# Mutating a minibinder against an EthD domain

The site on this EthD domain-containing protein from Dothideomycetidae posed a mixed chemical problem. Its strands offered backbone groups that needed precisely aligned hydrogen-bond partners, while the surrounding surface combined aliphatic and aromatic side chains with charged ones. A binder had to cover the greasy parts without leaving polar groups buried and unpaired.

Target sequence: MVLEAGYSSTTGFRKVVKATILVKKKPGMSDADFIDHYNHKHAQMAAPVLQKHNVITYSLIRYDPASKALTPDHENFMMEDEMRMMVGDEYMVIEDGVKVG

Starting minibinder, 93 residues: SEEEEEVIIEIAIDFDLSKTDDKDIKIIMKVLFKGPGYFYMNFIPAQNDEETEKKYKKLVAMFDALQKKREEGGEDLSEEEMDAVLEEALAKQ

Modelled complex:
Amino acid sequence: MVLEAGYSSTTGFRKVVKATILVKKKPGMSDADFIDHYNHKHAQMAAPVLQKHNVITYSLIRYDPASKALTPDHENFMMEDEMRMMVGDEYMVIEDGVKVG
Amino acid sequence: SEEEEEVIIEIAIDFDLSKTDDKDIKIIMKVLFKGPGYFYMNFIPAQNDEETEKKYKKLVAMFDALQKKREEGGEDLSEEEMDAVLEEALAKQ
Repeated sequence: MVLEAGYSSTTGFRKVVKATILVKKKPGMSDADFIDHYNHKHAQMAAPVLQKHNVITYSLIRYDPASKALTPDHENFMMEDEMRMMVGDEYMVIEDGVKVG
Repeated sequence: SEEEEEVIIEIAIDFDLSKTDDKDIKIIMKVLFKGPGYFYMNFIPAQNDEETEKKYKKLVAMFDALQKKREEGGEDLSEEEMDAVLEEALAKQ
């Protein structure tokens, strides 16, 4: 990716790849159970392996379904209907190479 | 017939390509691929140079191979199946 004209320098950019994975819950499982299992079981098992292999950031973001409900309000005061805003809870497992959750 | 609400979880992982070799990438990919059934993976390289692009293409090839194998079988892949798929994908790169 080439820096856009609005950037004054490459300071603070790192040579990383960001993997973004979207996951759909199995039918019949409660949202709370799914999130708890992912955050406190699956992510805890994965984190030591990811850390050992130089993963810098590992987080899980649950997007609030109400983010779509906020869109109608944006239509009332936004000049651009292309604006998208997602809100959610982020569970941080690895930050700056350090296990934090 | 209960109406299902989809939970969308983004798993955000950054890893340093300058410190990741093919062995590291394989292990990271296996850990990520063990997630629940339906998922979409996107890889966003931070820089566009020749070495980064080569590693990025390896990541995409490995993910595509795993996804194809899982879709063909209709079930989660075993550790052995993932290893075989990843080794074949890397040998082609």

All structures and binding effects here were model predictions, and experiments might show something different.

In the starting model, the binder's first strand paired with target strands on both sides, its second strand ran beside target L22, and its first helix lay against target L50 and H53. Every mutation was made in the binder, and each trial was compared with the baseline, the best design up to that point.

## Trial 1: E5H, K34V and F43L

Together, E5H, K34V and F43L were predicted to destabilize the complex greatly. Among these binder loop residues, F43 had rested against target V17, K34 had grazed target H42, and E5 had lacked a steady partner. The variant could not be placed reliably, so the cause remained unclear.

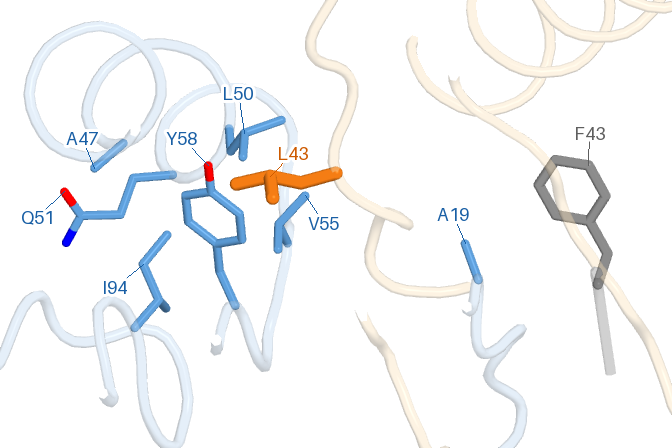
F43L, overlaid on the earlier pose with target A19, L50, V55 and Y58, shows the old side chain in gray, the new in orange and target residues in blue. Here and below, any dashes link polar atoms that lie close in one sampled model; the description keeps to bonds found in a majority of the models.

## Trial 2: E6A, L17D and P45S

The variant with E6A, L17D and P45S scored below the baseline. Binder E6 had contacted target K24, binder L17 had met target V17, and binder P45 had brushed target V16. Putting a carboxylate beside valine may have been costly, but the new binding geometry was too uncertain to tell.

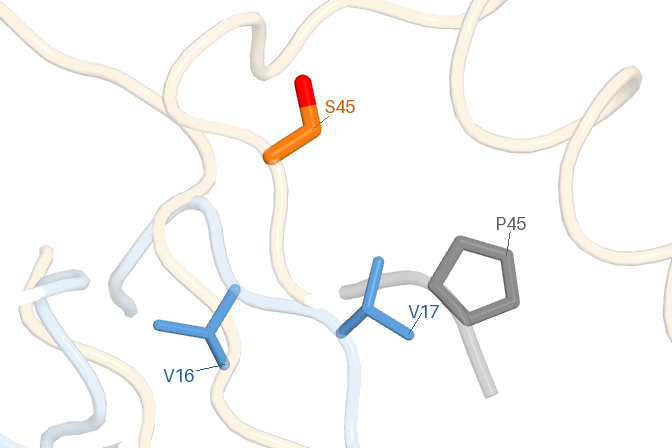
P45S is overlaid on the earlier pose beside target V16 and V17.

## Trial 3: I9V

I9V left predicted binding about the same and was not kept. Valine preserved the first strand's backbone hydrogen bond to target V23 and its packing against target F34 and L60, suggesting that a smaller β-branched side chain sufficed.

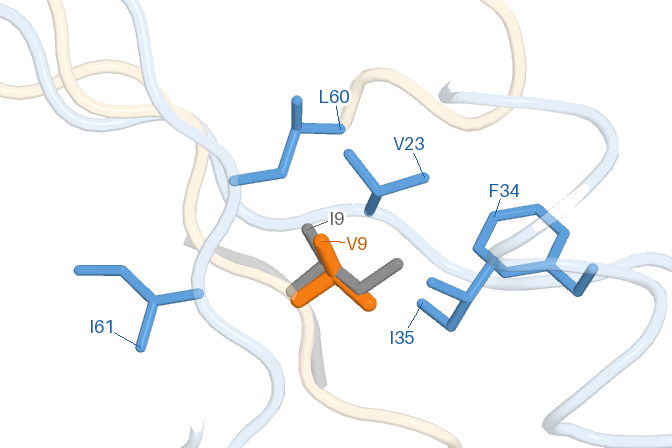
I9V is shown with target V23, F34 and L60.

## Trial 4: V7I

V7I scored level with the baseline, which stood. This binder loop residue stayed against target D31 and exchanged target K25 for R62, so the extra carbon apparently shifted contact without improving it.

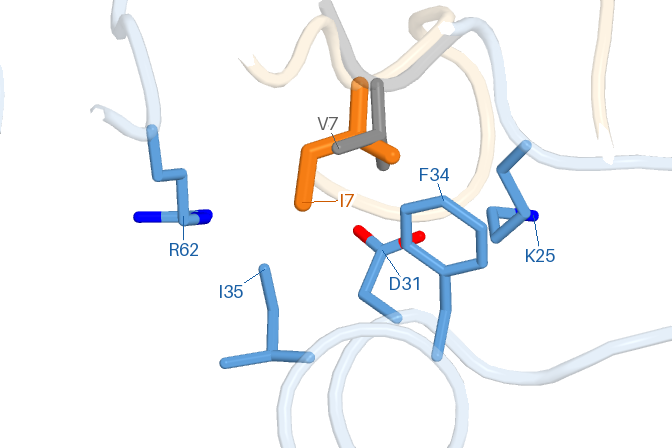
V7I appears with target K25, D31 and R62.

## Trial 5: L17K, Y40E and L59Y

Combining L17K, Y40E and L59Y was predicted to weaken binding sharply. Both binder leucines had touched target V17, while binder Y40 had paired its backbone with target L22. No dependable pose emerged; disruption of the nonpolar cluster around target V17 was one possible explanation.

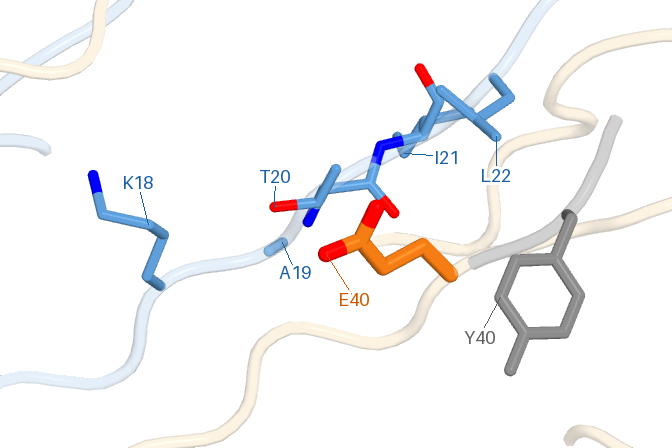
Y40E is overlaid on the earlier pose near target T20, I21 and L22.

## Trial 6: E4R, I27V and I44D

With E4R, I27V and I44D, the design scored far below the baseline. Binder I27, in the first helix, had leaned on target H53. Binder loop residues E4 and I44 had only skimmed the target, at P27 and V16 to K18 respectively. These modest contacts did not explain the loss, and the variant's placement was uncertain.

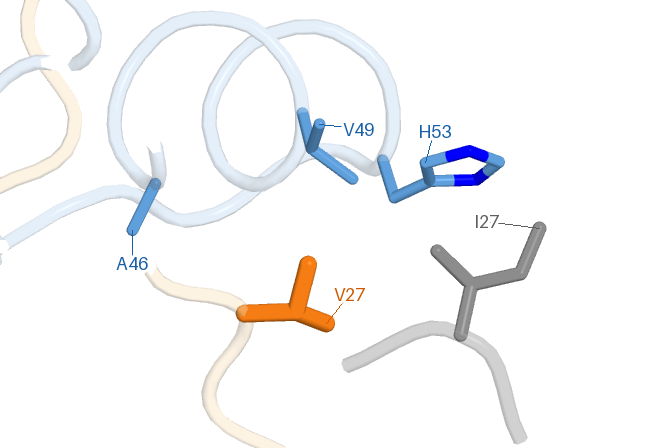
I27V is overlaid on the earlier pose with target A46, V49 and H53.

## Trial 7: N48Q

N48Q made no appreciable difference to predicted binding and was dropped. Neither amide held a steady target contact from this loop. Elsewhere, binder E6 lost contact with target K24 at no evident cost.

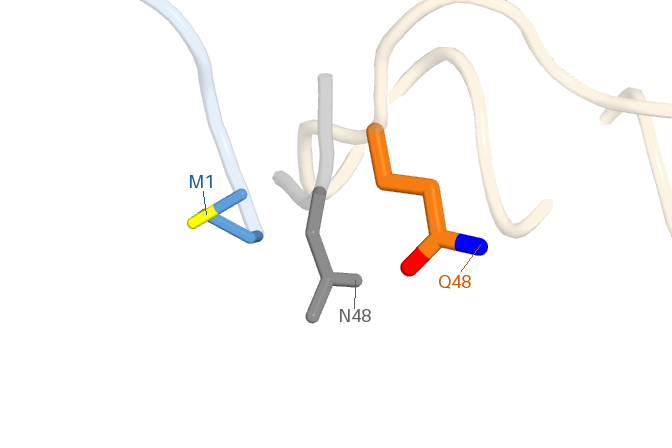
N48Q is drawn with target M1.

## Trial 8: E10P, L17F and A46M

The mutations E10P, L17F and A46M were predicted to destabilize the complex severely. Binder E10 had formed a backbone hydrogen bond with target I61, and proline, lacking an amide hydrogen, could have disrupted that strand pairing. Without a reliable pose, its effect could not be separated from the changes at binder L17, beside target V17, and binder A46, near target R14 and V16.

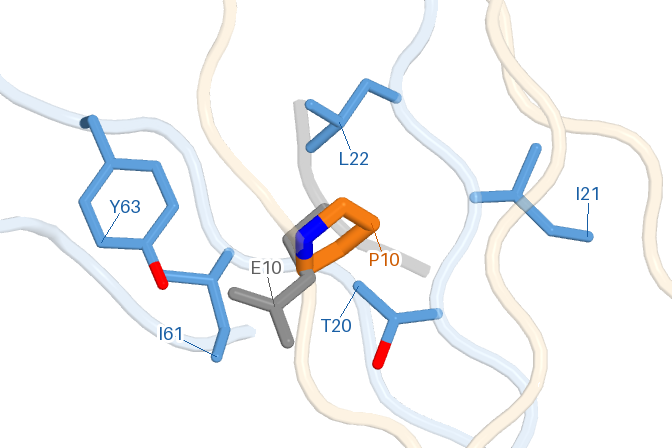
E10P is overlaid on the earlier pose among target T20, I61 and Y63.

## Trial 9: E10S, A46Y and Q47I

E10S, A46Y and Q47I together scored about even with the baseline and were not adopted. Serine kept the backbone bond to target I61 but gave up glutamate's packing and its hydrogen bonds to target T20 and Y63. Binder Y46 reached target T10 and F13, binder I47 lost target K15, and binder I9 gained target I35. Either the glutamate side chain mattered little or the gains offset the losses.

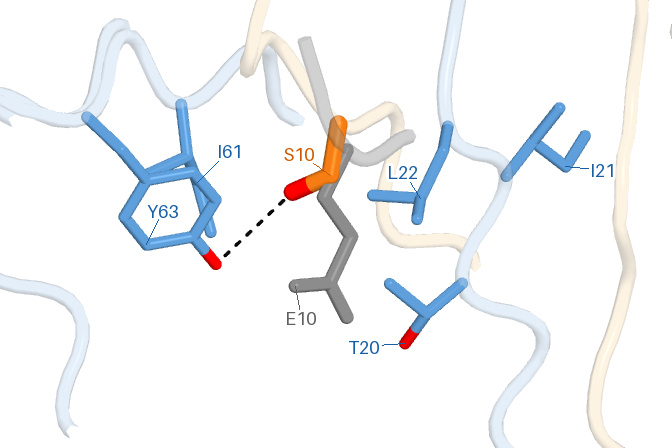
E10S is shown with target T20, L22, I61 and Y63.

## Trial 10: I11T

I11T was predicted to bind about as tightly as the baseline, which remained in place. Threonine retained the backbone bond to target I21 and contact with target Y58 and L60, but lost packing against target I21, V23 and Y38. Binder I9 picked up target Y38. A large hydrophobe thus seemed dispensable at this mid-strand position.

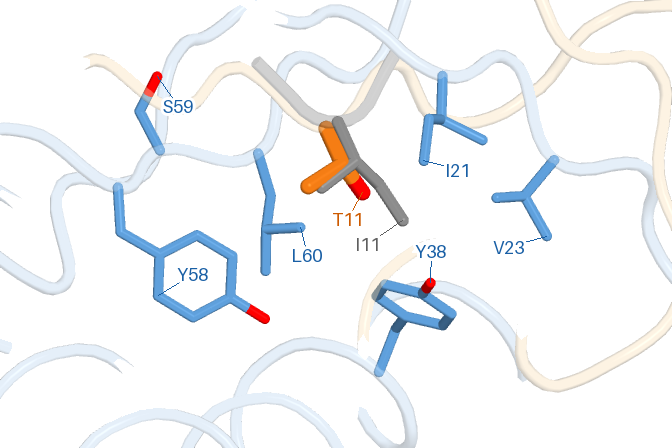
I11T appears among target I21, V23, Y38, Y58 and L60.

## Trial 11: Y38E

Y38E was predicted neither to strengthen nor to weaken binding, and was set aside. In the binder's second strand, tyrosine's packing against target K24 gave way to a salt bridge with that lysine. The ion pair may only have repaid the lost packing and the cost of shedding water.

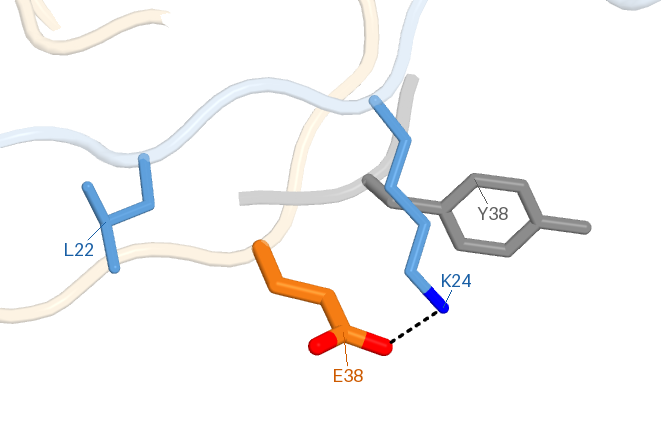
Y38E is shown near target L22 and K24, with the old binder overlaid on the new pose.

## Trial 12: E10Y

E10Y scored on a par with the baseline and was not retained. Tyrosine kept the backbone bond to target I61 and lay against target T20, L22, Y63 and, newly, M86, but the side-chain hydrogen bonds disappeared. As with serine, backbone pairing appeared to matter more than side-chain identity.

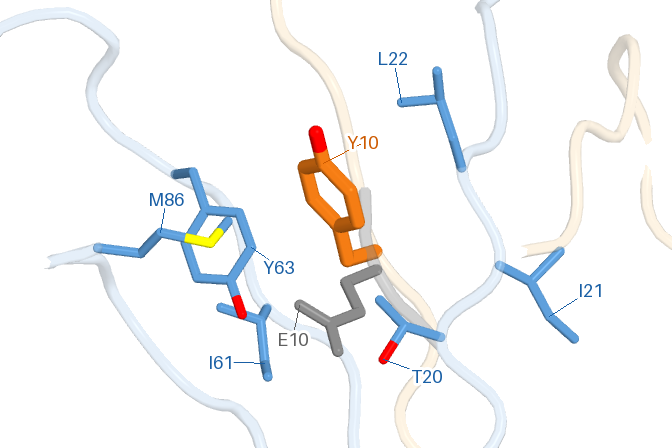
E10Y is drawn with target T20, L22, Y63 and M86.

## Trial 13: F15L, K19N and A46I

A binder carrying F15L, K19N and A46I was predicted to bind much more weakly. Binder F15 had paired with target V17 and nestled against target V17 and V55; binder K19 had hydrogen-bonded to target N54, and binder A46 had been peripheral. Losing the ring may have loosened the end of the first strand, though no trustworthy pose was available to support this.

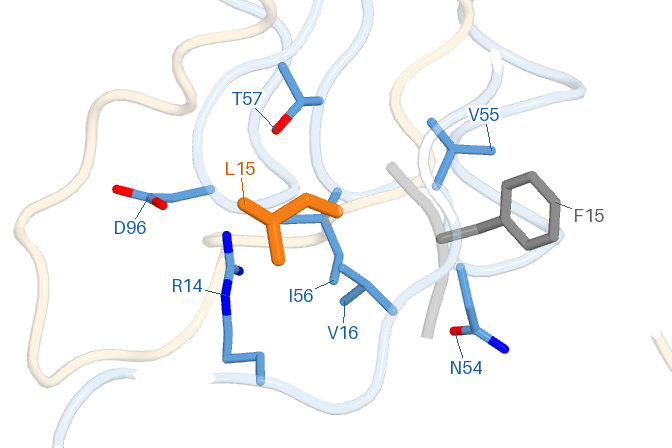
F15L is overlaid on the earlier pose near target V16, N54 and V55.

## Trial 14: V7Y, I13L and Q47W

V7Y, I13L and Q47W left the predicted stability of the complex essentially unchanged, so the baseline stood. Binder L13 kept the backbone bond to target A19 and contact with target V55 and Y58, adding target L50. Binder Y7 lost its steady contacts, and binder W47 merely brushed target K15 and the target's N-terminal region. Small gains and losses may have cancelled.

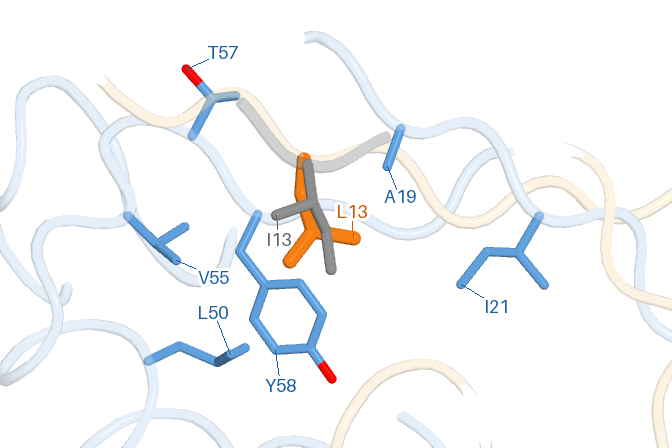
I13L appears with target A19, L50, V55 and Y58.

## Trial 15: E5L, I11Y and P36K

The combination of E5L, I11Y and P36K was predicted to weaken binding. Binder I11 had been surrounded by target I21, V23, Y38, Y58 and L60, binder P36 had touched target F34, and binder E5 had been unengaged. Tyrosine may have crowded its site, or lysine may have suited the aromatic surface poorly, but the variant's pose was unresolved.

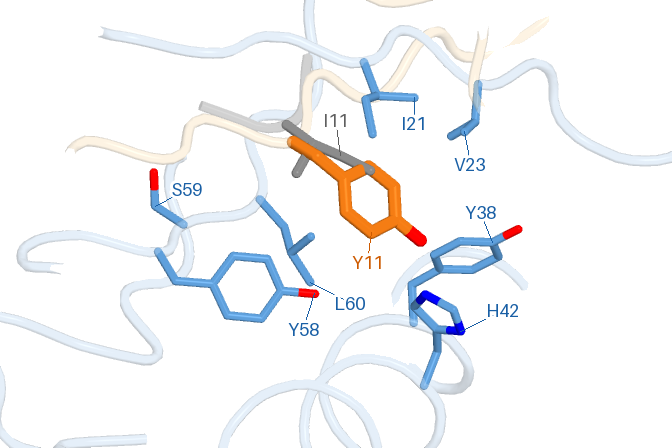
I11Y is shown among target I21, Y38, H42, Y58 and L60.

## Trial 16: I27E

I27E was predicted to strengthen binding greatly and became the baseline. Like isoleucine, glutamate lay against target H53 from the binder's first helix. A carboxylate may have suited the polar histidine and nearby solvent better, although no salt bridge or hydrogen bond appeared between them.

Elsewhere, binder V7 gained a backbone bond to target K25, and binder I9 reached target Y38 and R62. Binder E10, D14 and K19 lost their polar links to target T20, K18 and N54, respectively. The gain belonged to this single mutation, but the contacts did not fully explain its size.

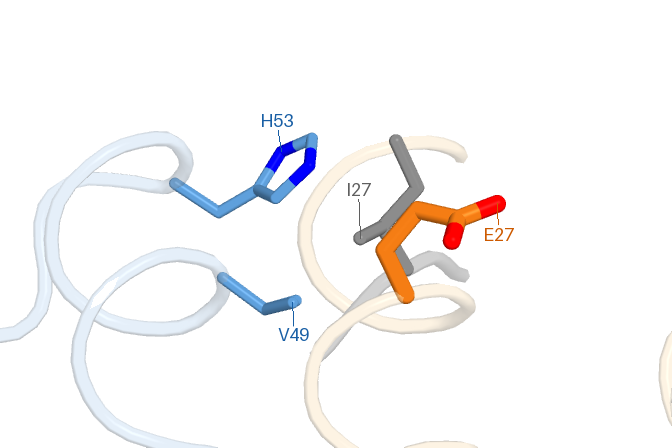
I27E is drawn beside target V49 and H53.

## Trial 17: E3D, I11Q and I44E

Adding E3D, I11Q and I44E was predicted to stabilize the complex further, and all three were carried forward with I27E. Binder Q11 kept the backbone bond to target I21 and contact with target L60, while trading its other packing for hydrogen bonds to target H42 and Y58. Glutamine plausibly reached polar groups that isoleucine could not satisfy and threonine was too short to engage.

Binder E44 rested against target K18, where binder I44 had formed a backbone bond in the baseline, and binder position 3 remained unengaged. Binder E5 gained a salt bridge to target K68, while binder E6 met target K25 but also approached the like-charged target D31. No single mutation could be credited.

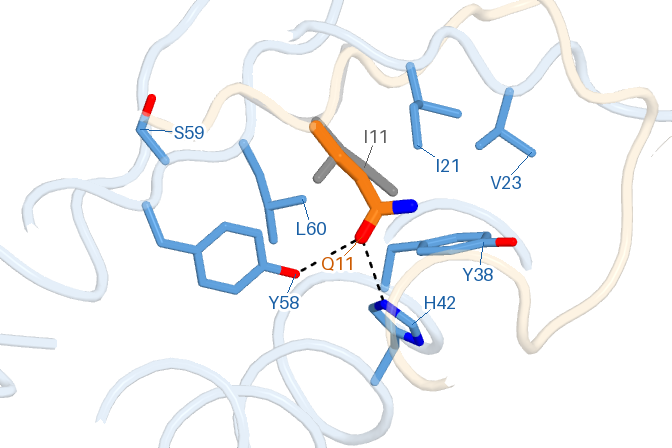
I11Q appears with target I21, H42, Y58 and L60.

## Trial 18: I8S, D14E and Y38E

I8S, D14E and Y38E scored about the same as the new baseline and were not kept. Binder S8 lost side-chain contact with target Y63 but preserved the backbone bond to it. Binder E14 still paired with target I56 and T57, and binder E38 with target K24. Intact strand pairing probably cushioned the changes.

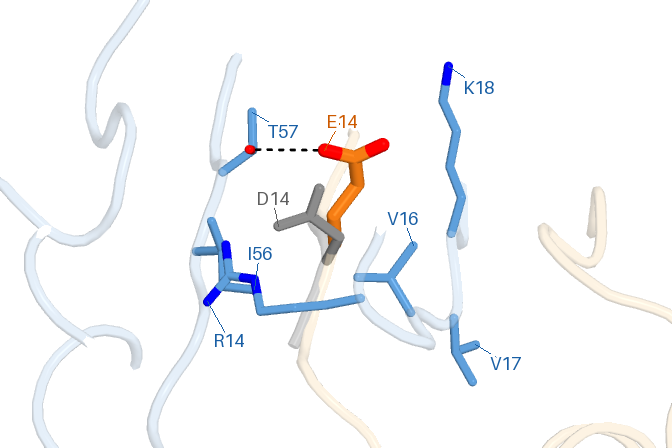
D14E is shown with target K18, I56 and T57.

## Trial 19: Y38E

Y38E alone, now on the updated baseline, again left predicted binding unchanged and was not adopted. Either residue formed a backbone bond to target K24 and touched target K26, this time without a salt bridge. Binder K34 lost a hydrogen bond to the target's own Y38, and binder N42 lost packing against target T20, with no clear penalty.

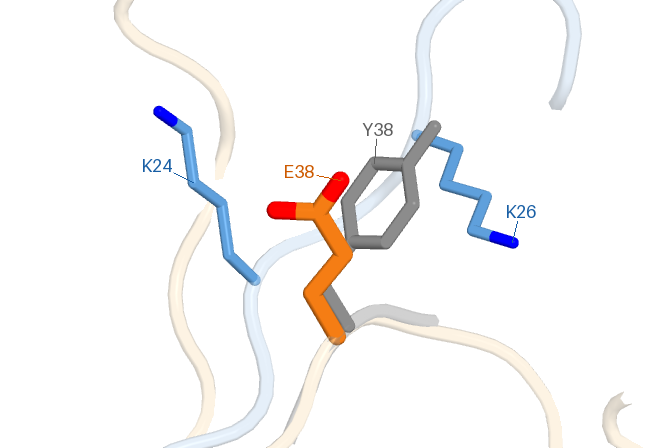
Y38E is drawn beside target K24 and K26.

## The final design

The best design came from trial 17 and carried E3D, I11Q, I27E and I44E. It scored far above the starting design, and its interface was predicted with confidence.

Final sequence: SEDEEEVIIEQAIDFDLSKTDDKDIKEIMKVLFKGPGYFYMNFEPAQNDEETEKKYKKLVAMFDALQKKREEGGEDLSEEEMDAVLEEALAKQ

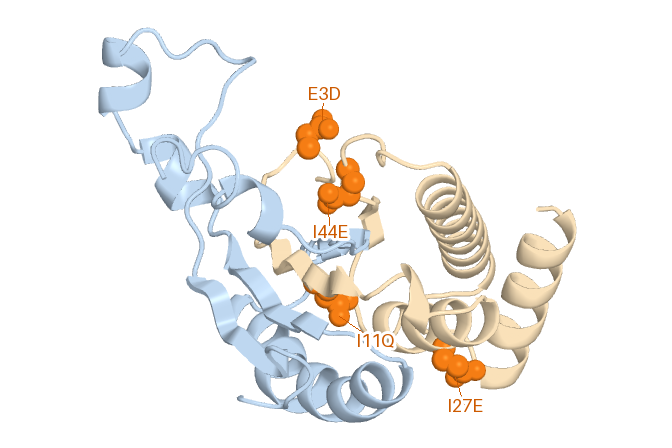
The whole final complex is shown with the target in pale blue, the binder in pale orange and the side chains changed by E3D, I11Q, I27E and I44E as orange spheres.

## What the target wanted from a binder

The predictions favored a binder strand, residues 8 to 15, paired with target V17 to V23 on one edge and target I56 to Y63 on the other. With that backbone intact, side chains had some freedom: binder position 9 accepted isoleucine or valine, position 10 glutamate or tyrosine, and position 13 isoleucine or, in a combined trial, leucine. Nonpolar contacts persisted around the strand, with binder F15 and L17 covering target V17, and binder I28 and V31 covering target L50.

Polar side chains were favored where the target offered polar neighbors. The clearest case was glutamate at binder position 27, beside target H53. Glutamine at binder position 11, bonded to target H42 and Y58, was also supported, though only as part of a combination. An acid at binder position 38, near the target's lysines, brought no predicted benefit.

The predictions argued against proline within the pairing strand, charged residues facing target V17, smaller replacements for binder F15 or F43, and a bulky ring at binder position 11. Each of those cautions came from a trial with several mutations, so each remained an inference.